# Nanobody substitutions against an archaeal putative transcriptional regulator

The target is a putative transcriptional regulator from Archaea, possibly one domain of it: MKRSRLEIIIDILKVCGEETKKTSIIYKTNLNFIVTEKYLNILVNKKWVEKTENAYRITSEGRTFLNKAIEVNLPSELI

The starting nanobody, numbered sequentially like the target: EVQLLESGGGLVQPGGSLRLSCAASGRTSRLQVVGWFRQAPGKGREFVATINLKDGKTYYGDSVKGRFTISRDNSKNTAYLQMNSLRAEDTAVYYCAAAHVAFGNDKYDRYYLYWGQGTQVTVSS

Modelled complex:
């Protein structure tokens, strides 16, 4: 099934713990390169994810969003 | 909409032991982490211990490692902090905290969404 924009954001945040490479994010979320790059740019602009040298890391603001999203049971394909 | 209730605080002599409990109620099924923090008078909030509710992995602050043990009983929605070899510097209000998100060493208070009211631990002769 096709994931909504919000579901994709939540799935990416769930896998962006400490320094996670883009290729690992693609693999863990079962997305493609184009979609993953699009959403990582969105998340960096929102300051929910920060880009390090060649990896991505969830920020405290991203953790706050993810906590609230899980609290209200927003959809996600990842555990 | 999770509520946390600490219990088990009190007065204890140096070298003694206490066990703190943190009972969670409400929509607890999506919690992934419980942590304990403490705050002594005039000091900032200090990380004590955290436990991942799914895999049971634990992390401790340097000042309590080897003396304190965090555990959980998921069937009772309760986490415990066993505090042994207590010292005067362990005197503080102890807070239980919980969140839906865990990424390992979750030692910062800003990572936690829910907080209890605190329980006083006093170590004095």
């Amino acid at each position: 099934m096709k994931r909504s924009r919000l579901e994709i954001i939540i799935d990416i945040l769930k896998v962006c713990g400490e320094e996670t490479k883009k290729t690992s994010i693609i693999y863990k979320t079962n997305l493609n390169f184009i979609v993953t790059e699009k959403y990582l740019n969105i998340l960096v602009n929102k300051k929910w994810v920060e880009k390090t040298e060649n990896a991505y890391r969830i920020t405290s603001e991203g953790r706050t969003f993810l906590n609230k999203a899980i609290e209200v049971n927003l959809p996600s394909e990842l555990i | 909409e999770v509520q946390l209730l600490e219990s088990g605080g009190g007065l204890v002599q140096p070298g003694g032991s206490l066990r703190l409990s943190c009972a969670a109620s409400g929509r607890t099924s999506r919690l992934q982490v419980v942590g304990w923090f403490r705050q002594a008078p005039g000091k900032g909030r200090e990380f004590v211990a955290t436990i991942n509710l799914k895999d049971g992995k634990t992390y401790y602050g340097d000042s309590v490692k080897g003396r304190f043990t965090i555990s959980r009983d998921n069937s009772k929605n309760t986490a415990y902090l066993q505090m042994n070899s207590l010292r005067a510097e362990d005197t503080a209000v102890y807070y239980c905290a919980a969140a839906h998100v865990a990424f390992g060493n979750d030692k910062y208070d800003r990572y936690y969404l829910y907080w209890g009211q605190g329980t006083q631990v006093t170590v004095s002769s």

All structures and binding effects described here are computed predictions, not measurements.

## Valine 101 to tryptophan, tyrosine 108 to asparagine, tyrosine 111 to alanine

How does the starting design respond to these substitutions in CDR3, its third binding loop?

The variant ranks higher and becomes the current lead. Val101 touches the target's Leu66 and Asn67, with a backbone hydrogen bond to the latter. Trp101 gives up Asn67 but reaches Lys14, Leu66, Ile70 and Ile79, and hydrogen-bonds to the Lys14 backbone. Ala111 loses most of tyrosine's contact with target Arg63, while Asn108 only grazes target Glu18. The large indole ring plausibly suits this mostly nonpolar patch, though its contribution is not isolated.

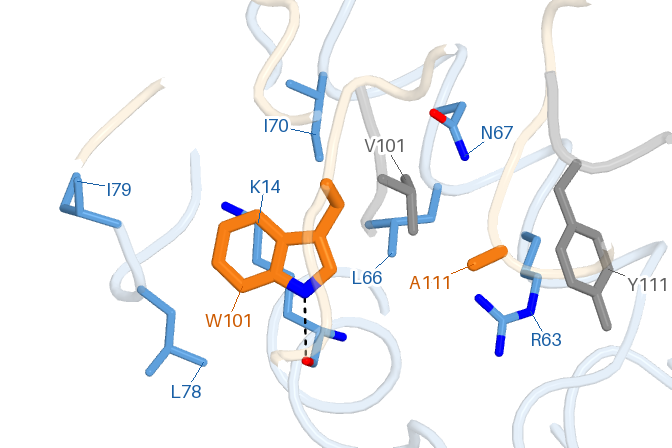
Valine 101 to tryptophan and tyrosine 111 to alanine near target Lys14, Arg63 and Leu66, with old side chains gray, new ones orange and target residues blue. Throughout, dashed lines are the polar contacts of just the one model drawn; the discussion ignores those that don't recur across predictions.

## Asparagine 105 to glycine, aspartate 109 to glutamate

What follows from making one CDR3 position more flexible and lengthening another?

The predicted effect is positive, and both substitutions enter the current lead. Neither position holds a lasting target contact before or after. The binder's Asp106 now lies near the target's Glu18, a normally unfavorable pairing of like charges, so the contacts do not explain the gain.

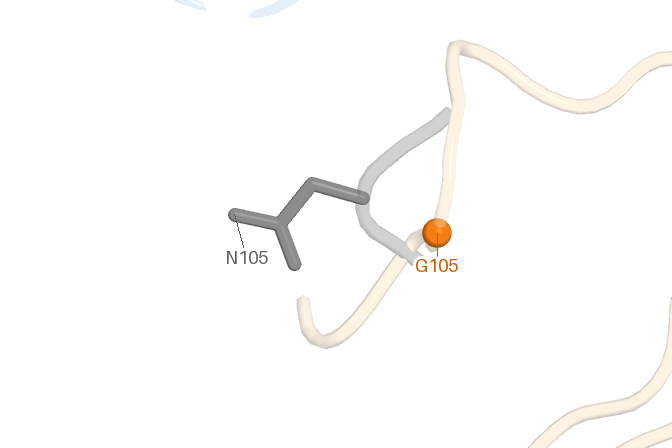
Asparagine 105 to glycine, with no target residue near enough to draw.

## Lysine 107 to threonine, leucine 113 to isoleucine, tyrosine 114 to tryptophan

How does the design fare with these substitutions in the later part of CDR3?

It ranks far worse, so the current lead stays. Position 107 remains off the interface, and Ile113 meets target Asn67 as leucine does. Trp114, however, lacks tyrosine's hydroxyl and loses the hydrogen bond to target Glu71, which may account for the drop. The binder's Trp101 also loses touch with target Ile79.

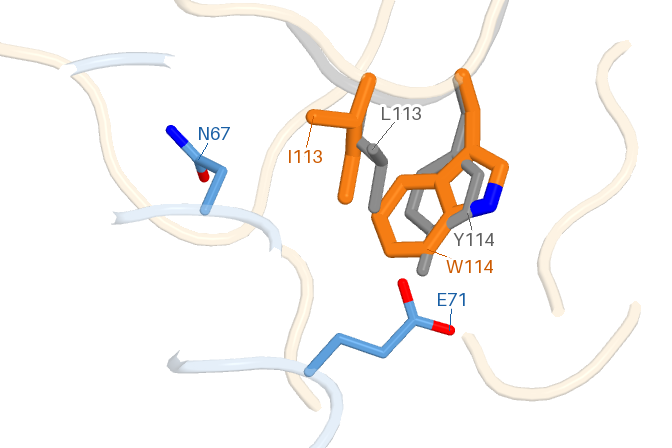
Leucine 113 to isoleucine and tyrosine 114 to tryptophan by target Asn67 and Glu71, with the old binder overlaid on the new pose.

## Phenylalanine 103 to isoleucine, leucine 113 to tyrosine

What happens when CDR3 loses a ring at one position and gains one at another?

The pair is predicted to impair binding greatly and is dropped. Phe103 lies against the target's Lys14, Cys16, Gly17, Ile58 and Arg63, of which Ile103 keeps only Gly17. Tyr113 adds contact with target Arg63 and Thr64, including a hydrogen bond to the Thr64 backbone. But the binder shifts, and its Trp101 loses the bond to target Lys14. The gains apparently cannot replace the broad phenyl contact.

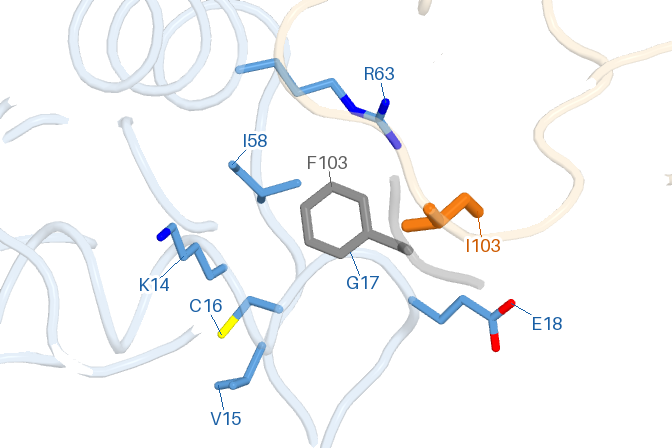
Phenylalanine 103 to isoleucine among target Lys14, Gly17, Ile58 and Arg63.

## Arginine 30 to isoleucine, histidine 100 to asparagine, tryptophan 101 to valine

What comes of smaller side chains in CDR1 and CDR3?

The variant ranks much lower and is set aside. In the current lead, Arg30 hydrogen-bonds to target Asn73 and the Glu71 backbone, His100 rests on the target helix at Asn67, Ile70 and Glu71, and Trp101 reaches Lys14. The variant has no reliable modelled placement, so its contacts are unknown. Shrinking all three probably removes too much contact surface.

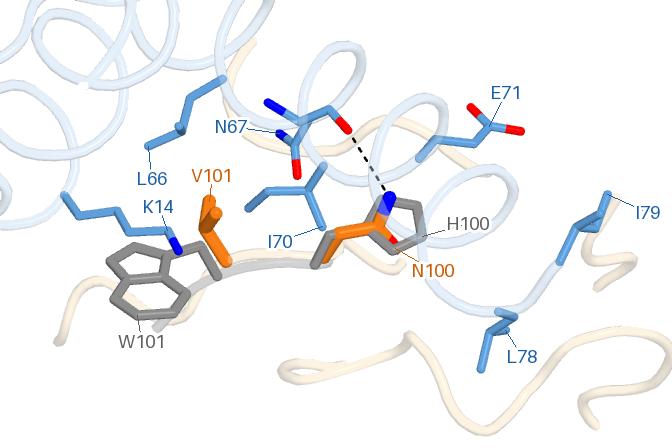
Tryptophan 101 to valine and histidine 100 to asparagine near target Lys14, Leu66, Asn67 and Ile70.

## Leucine 113 to isoleucine, tyrosine 114 to tryptophan

How does this CDR3 pair behave when the binder keeps Lys107?

The predicted effect is strongly negative, and the pair is not kept. Its position on the target is uncertain, but the earlier drop evidently does not require Thr107. Losing the bond from Tyr114 to target Glu71 remains a plausible cause, although position 113 changes too.

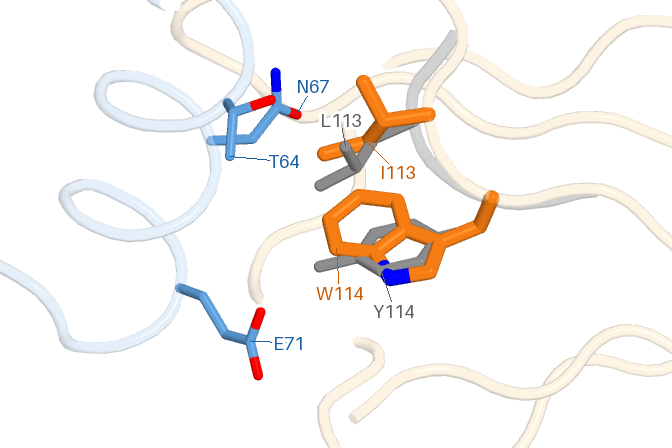
Leucine 113 to isoleucine and tyrosine 114 to tryptophan, overlaid on the earlier pose beside target Thr64, Asn67 and Glu71.

## Glutamine 32 to arginine, leucine 113 to isoleucine

What if Ile113 is paired with a new positive charge in CDR1?

This ranks far below the current lead, which stands. Gln32 has no stable target contact, and Leu113 touches target Asn67. With no dependable structure for the variant, the contacts cannot say which substitution matters.

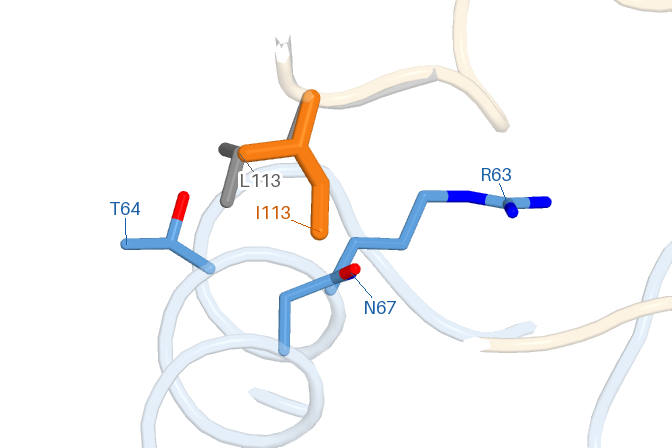
Leucine 113 to isoleucine, overlaid on the earlier pose near target Arg63, Thr64 and Asn67.

## Arginine 30 to asparagine, alanine 99 to leucine, tryptophan 101 to isoleucine

What is the effect of a shorter CDR1 residue and two branched, nonpolar CDR3 residues?

Predicted binding is much impaired, and the variant is discarded without a settled pose. Ala99 only brushes target Asn67, while Arg30 and Trp101 both form hydrogen bonds with the target. Isoleucine is hydrophobic but lacks tryptophan's reach and ring NH, so it may be a poor stand-in beside target Lys14.

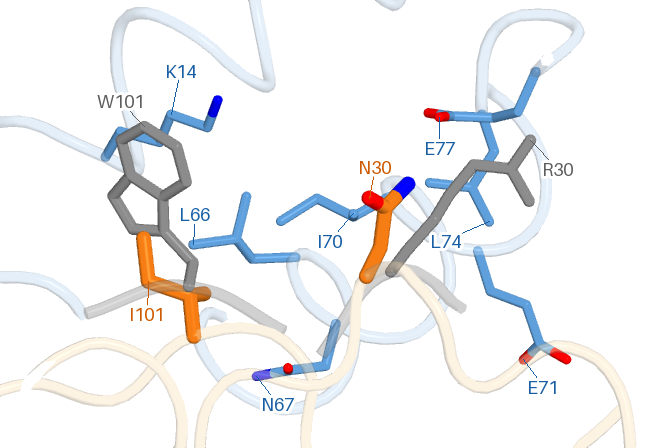
Tryptophan 101 to isoleucine and arginine 30 to asparagine near target Lys14, Leu66, Ile70 and Glu71.

## Arginine 30 to glycine, tryptophan 101 to valine, asparagine 108 to threonine

Where does the design rank with these substitutions across CDR1 and CDR3?

It ranks far lower, leaving the current lead in place. Besides Arg30 and Trp101, this trial replaces Asn108, which by now hydrogen-bonds to target Glu18. No trustworthy pose emerges. Positions 30 and 101 have so far fallen together each time, so their effects cannot be separated.

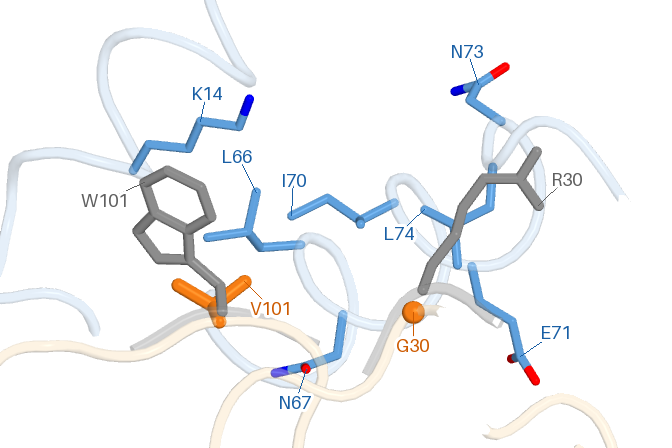
Tryptophan 101 to valine and arginine 30 to glycine near target Lys14, Leu66, Glu71 and Asn73.

## Arginine 30 to serine, valine 33 to alanine, leucine 113 to isoleucine

What happens when two smaller CDR1 residues accompany Ile113 in CDR3?

The variant ranks far higher, and all three substitutions pass into the current lead. Ser30 trades arginine's hydrogen bonds for contact with target Leu74, and position 33 stays off the interface. The binder settles differently, with Ile113 extending from target Asn67 to Lys68 and Glu71.

The binder's Trp101 leaves target Ile70 and Ile79 but gains a backbone hydrogen bond to Asn67. Binder Asn108 bonds to target Ser60, and binder Asp106 presses against target Arg63. A smaller CDR1 may let CDR3 sit more closely along the helix, though no substitution earns the credit alone. Arg30 is evidently dispensable, and Ile113 is acceptable in this setting.

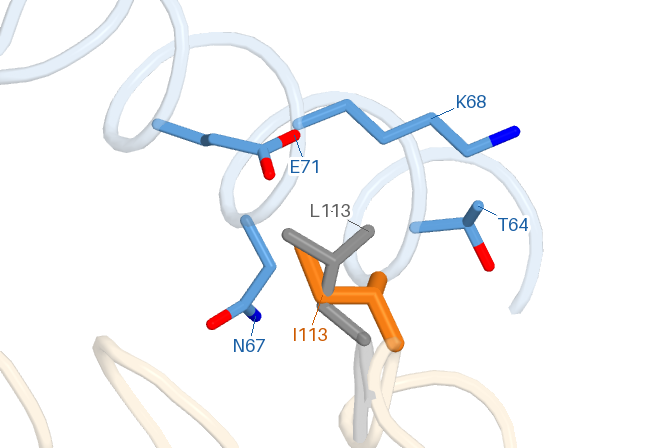
Leucine 113 to isoleucine beside target Asn67, Lys68 and Glu71, with the old binder overlaid on the new pose.

## Phenylalanine 103 to proline, asparagine 108 to threonine

How does CDR3 respond to a proline and a threonine?

The predicted effect is sharply negative, and neither is adopted. In the current lead, Phe103 covers target Lys14, Gly17 and Ile58, while Asn108 bonds to Ser60 and touches Arg63. The variant's pose is unresolved. Proline restricts the backbone and removes the aromatic surface, and threonine may be too short to replace the amide.

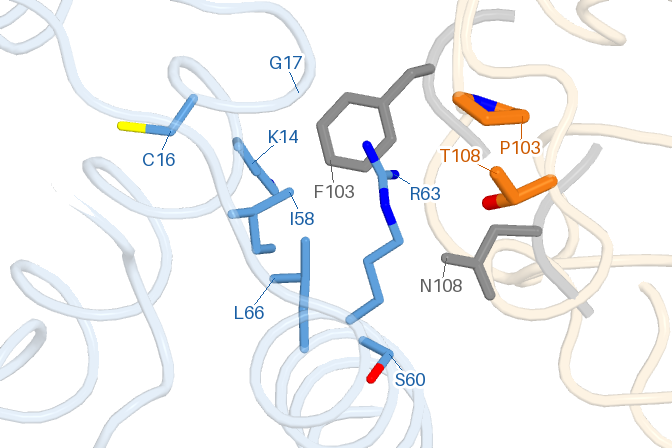
Phenylalanine 103 to proline and asparagine 108 to threonine near target Lys14, Ile58, Ser60 and Arg63.

## Arginine 27 to tyrosine, aspartate 106 to glutamine, arginine 110 to aspartate

What results from removing a charge in each loop and reversing another in CDR3?

The design ranks much worse, cannot be placed reliably and is dropped. Arg27 only skims target Leu74 and Pro75. Asp106, though, forms a salt bridge with target Arg63 that neutral glutamine cannot make, and Arg110 hydrogen-bonds to target Thr64 through backbone and side chain. The CDR3 substitutions therefore seem the likelier causes.

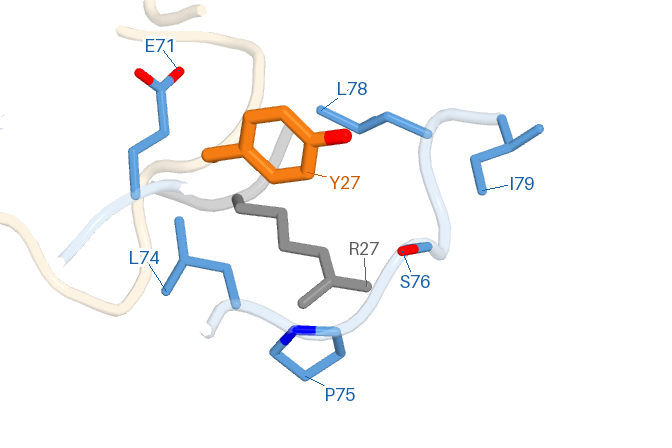
Arginine 27 to tyrosine near target Leu74 and Pro75.

## Arginine 27 to glutamine, tryptophan 101 to methionine, asparagine 108 to serine

How do a neutral CDR1 residue and two slimmer CDR3 residues compare?

They are predicted to impair binding severely, so the current lead remains. No clear pose is found. Methionine cannot supply Trp101's ring hydrogen bond to the target's Lys14 backbone, and serine may not reach target Ser60 as Asn108 does. Either seems more important than Arg27's marginal contact.

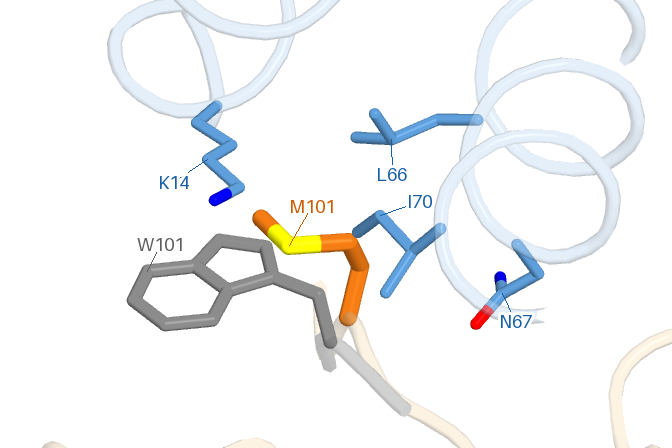
Tryptophan 101 to methionine near target Lys14, Leu66, Asn67 and Ile70.

## Tryptophan 101 to arginine, asparagine 108 to lysine

What do two positive charges in CDR3 do?

The ranking falls far lower, and the pair is rejected. Trp101 sits by target Lys14 and Asn108 by target Arg63, both positively charged. Repulsion is a reasonable guess, though the variant's placement is uncertain. Neutral replacements also accompany large drops, so simply losing the existing contacts could suffice.

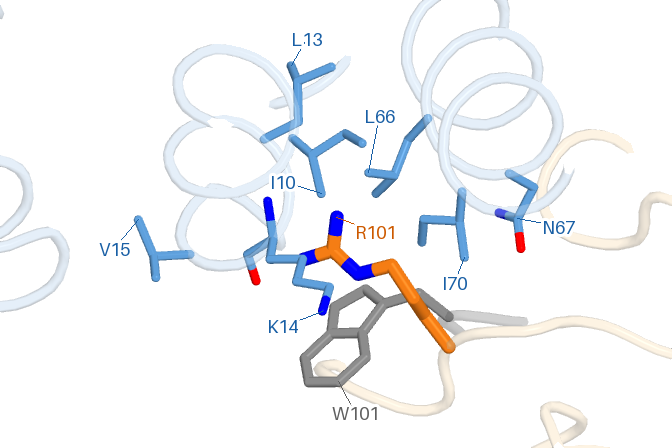
Tryptophan 101 to arginine, overlaid on the earlier pose near target Lys14 and Leu66.

## Arginine 27 to methionine, phenylalanine 103 to tryptophan, alanine 111 to glycine

How does a larger CDR3 ring fare alongside glycine and a CDR1 methionine?

The combination ranks far worse and is not carried forward. No convincing pose is available. Tryptophan may fit poorly where Phe103 meets target Gly17 and Ile58. Glycine removes the methyl group that Ala111 rests on target Arg63, and might loosen its backbone hydrogen bond to Asn67.

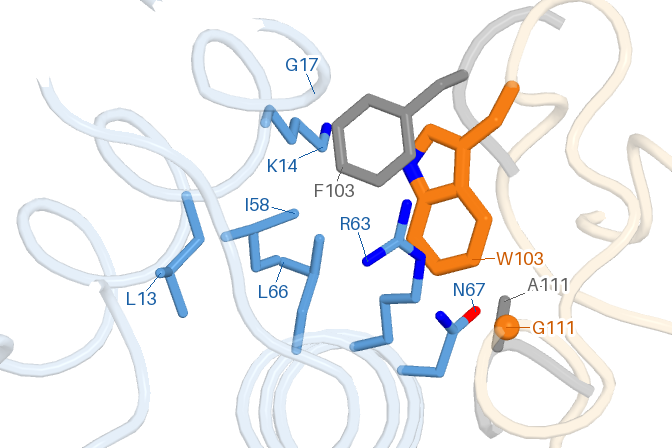
Phenylalanine 103 to tryptophan and alanine 111 to glycine, overlaid on the earlier pose near target Gly17, Ile58 and Arg63.

## Phenylalanine 103 to leucine, aspartate 106 to glycine, isoleucine 113 to tryptophan

What follows when two CDR3 side chains shrink and another grows?

The predicted effect is heavily negative, and the current lead is unchanged. The variant's contacts cannot be read reliably. Leucine lacks Phe103's flat face, glycine cannot form the salt bridge to target Arg63, and tryptophan may crowd target Asn67 and Lys68. Any of these could contribute.

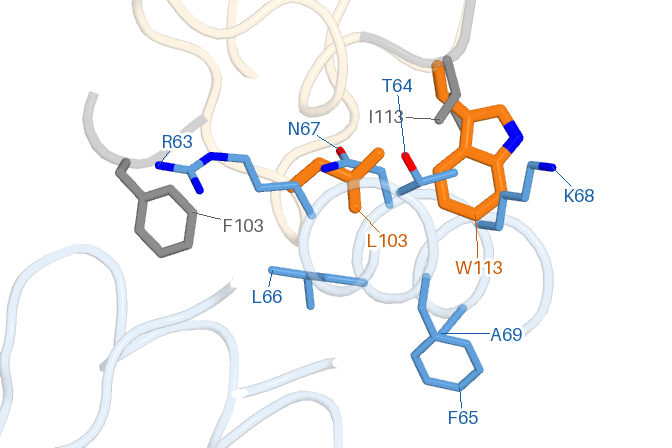
Phenylalanine 103 to leucine and isoleucine 113 to tryptophan, overlaid on the earlier pose near target Arg63, Asn67 and Lys68.

## Aspartate 106 to threonine, tyrosine 114 to histidine

How do different polar side chains perform at these CDR3 positions?

They rank much lower and are left out, with the pose in doubt. Threonine lacks the charge that pairs Asp106 with target Arg63, and histidine is shorter than the Tyr114 that bonds to target Glu71. Polarity alone appears insufficient without the matching charge or reach.

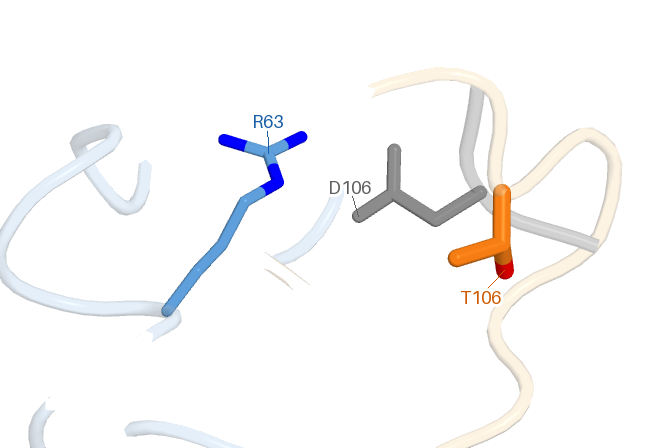
Aspartate 106 to threonine, overlaid on the earlier pose beside target Arg63.

## Arginine 27 to tyrosine, phenylalanine 103 to leucine, arginine 110 to threonine

What happens with these substitutions in CDR1 and CDR3 while the binder keeps Asp106?

The variant is predicted to impair binding greatly and is not retained. It has no credible pose. Leucine may cover target Gly17 and Ile58 less well than Phe103, and threonine may disturb Arg110's contacts with target Ser60 and Thr64. The individual effects remain unseparated.

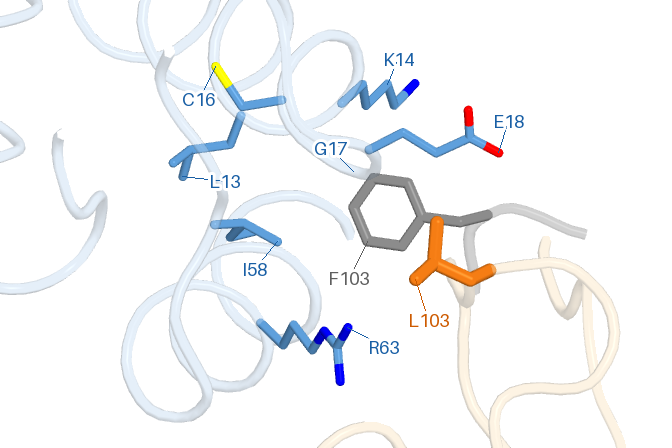
Phenylalanine 103 to leucine near target Lys14, Gly17 and Ile58.

## The overall best design and what the target favors

The best design comes from the trial introducing Ser30, Ala33 and Ile113, and also carries Trp101, Gly105, Asn108, Glu109 and Ala111. It ranks far higher than the start, and its interface is predicted with confidence.

Its sequence is: EVQLLESGGGLVQPGGSLRLSCAASGRTSSLQAVGWFRQAPGKGREFVATINLKDGKTYYGDSVKGRFTISRDNSKNTAYLQMNSLRAEDTAVYYCAAAHWAFGGDKNERAYIYWGQGTQVTVSS

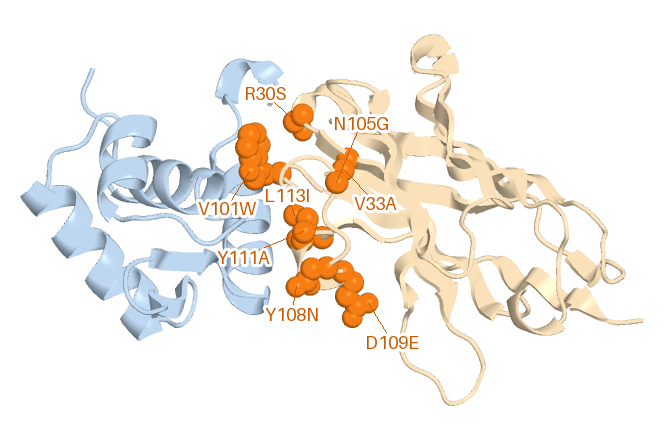
The whole final complex, with the target pale blue, the binder pale orange and side chains that differ from the start as orange spheres.

The predictions favor a CDR3 laid along the target helix from Ser60 to Glu71, with aromatic residues reaching beyond it: tryptophan at binder position 101 for target Lys14 and Leu66, and phenylalanine at 103 for Lys14, Gly17 and Ile58.

Along the helix, they favor acidic Asp106 opposite target Arg63, the amide of Asn108 at Ser60, Arg110 at Thr64 and the hydroxyl of Tyr114 at Glu71. The binder's His100, Trp101 and Ala111 hold target Asn67 through backbone hydrogen bonds. Compact Ile113 fits beside them, in combination with small Ser30 and Ala33 in CDR1.

Since every trial combines substitutions, these preferences are inferences. The predictions argue against replacing Trp101, Phe103 or Tyr114, even with similar residues, against removing the charge at 106 or 110, against bulky rings at 113, and against adding positive charges beside the target's Lys14 and Arg63.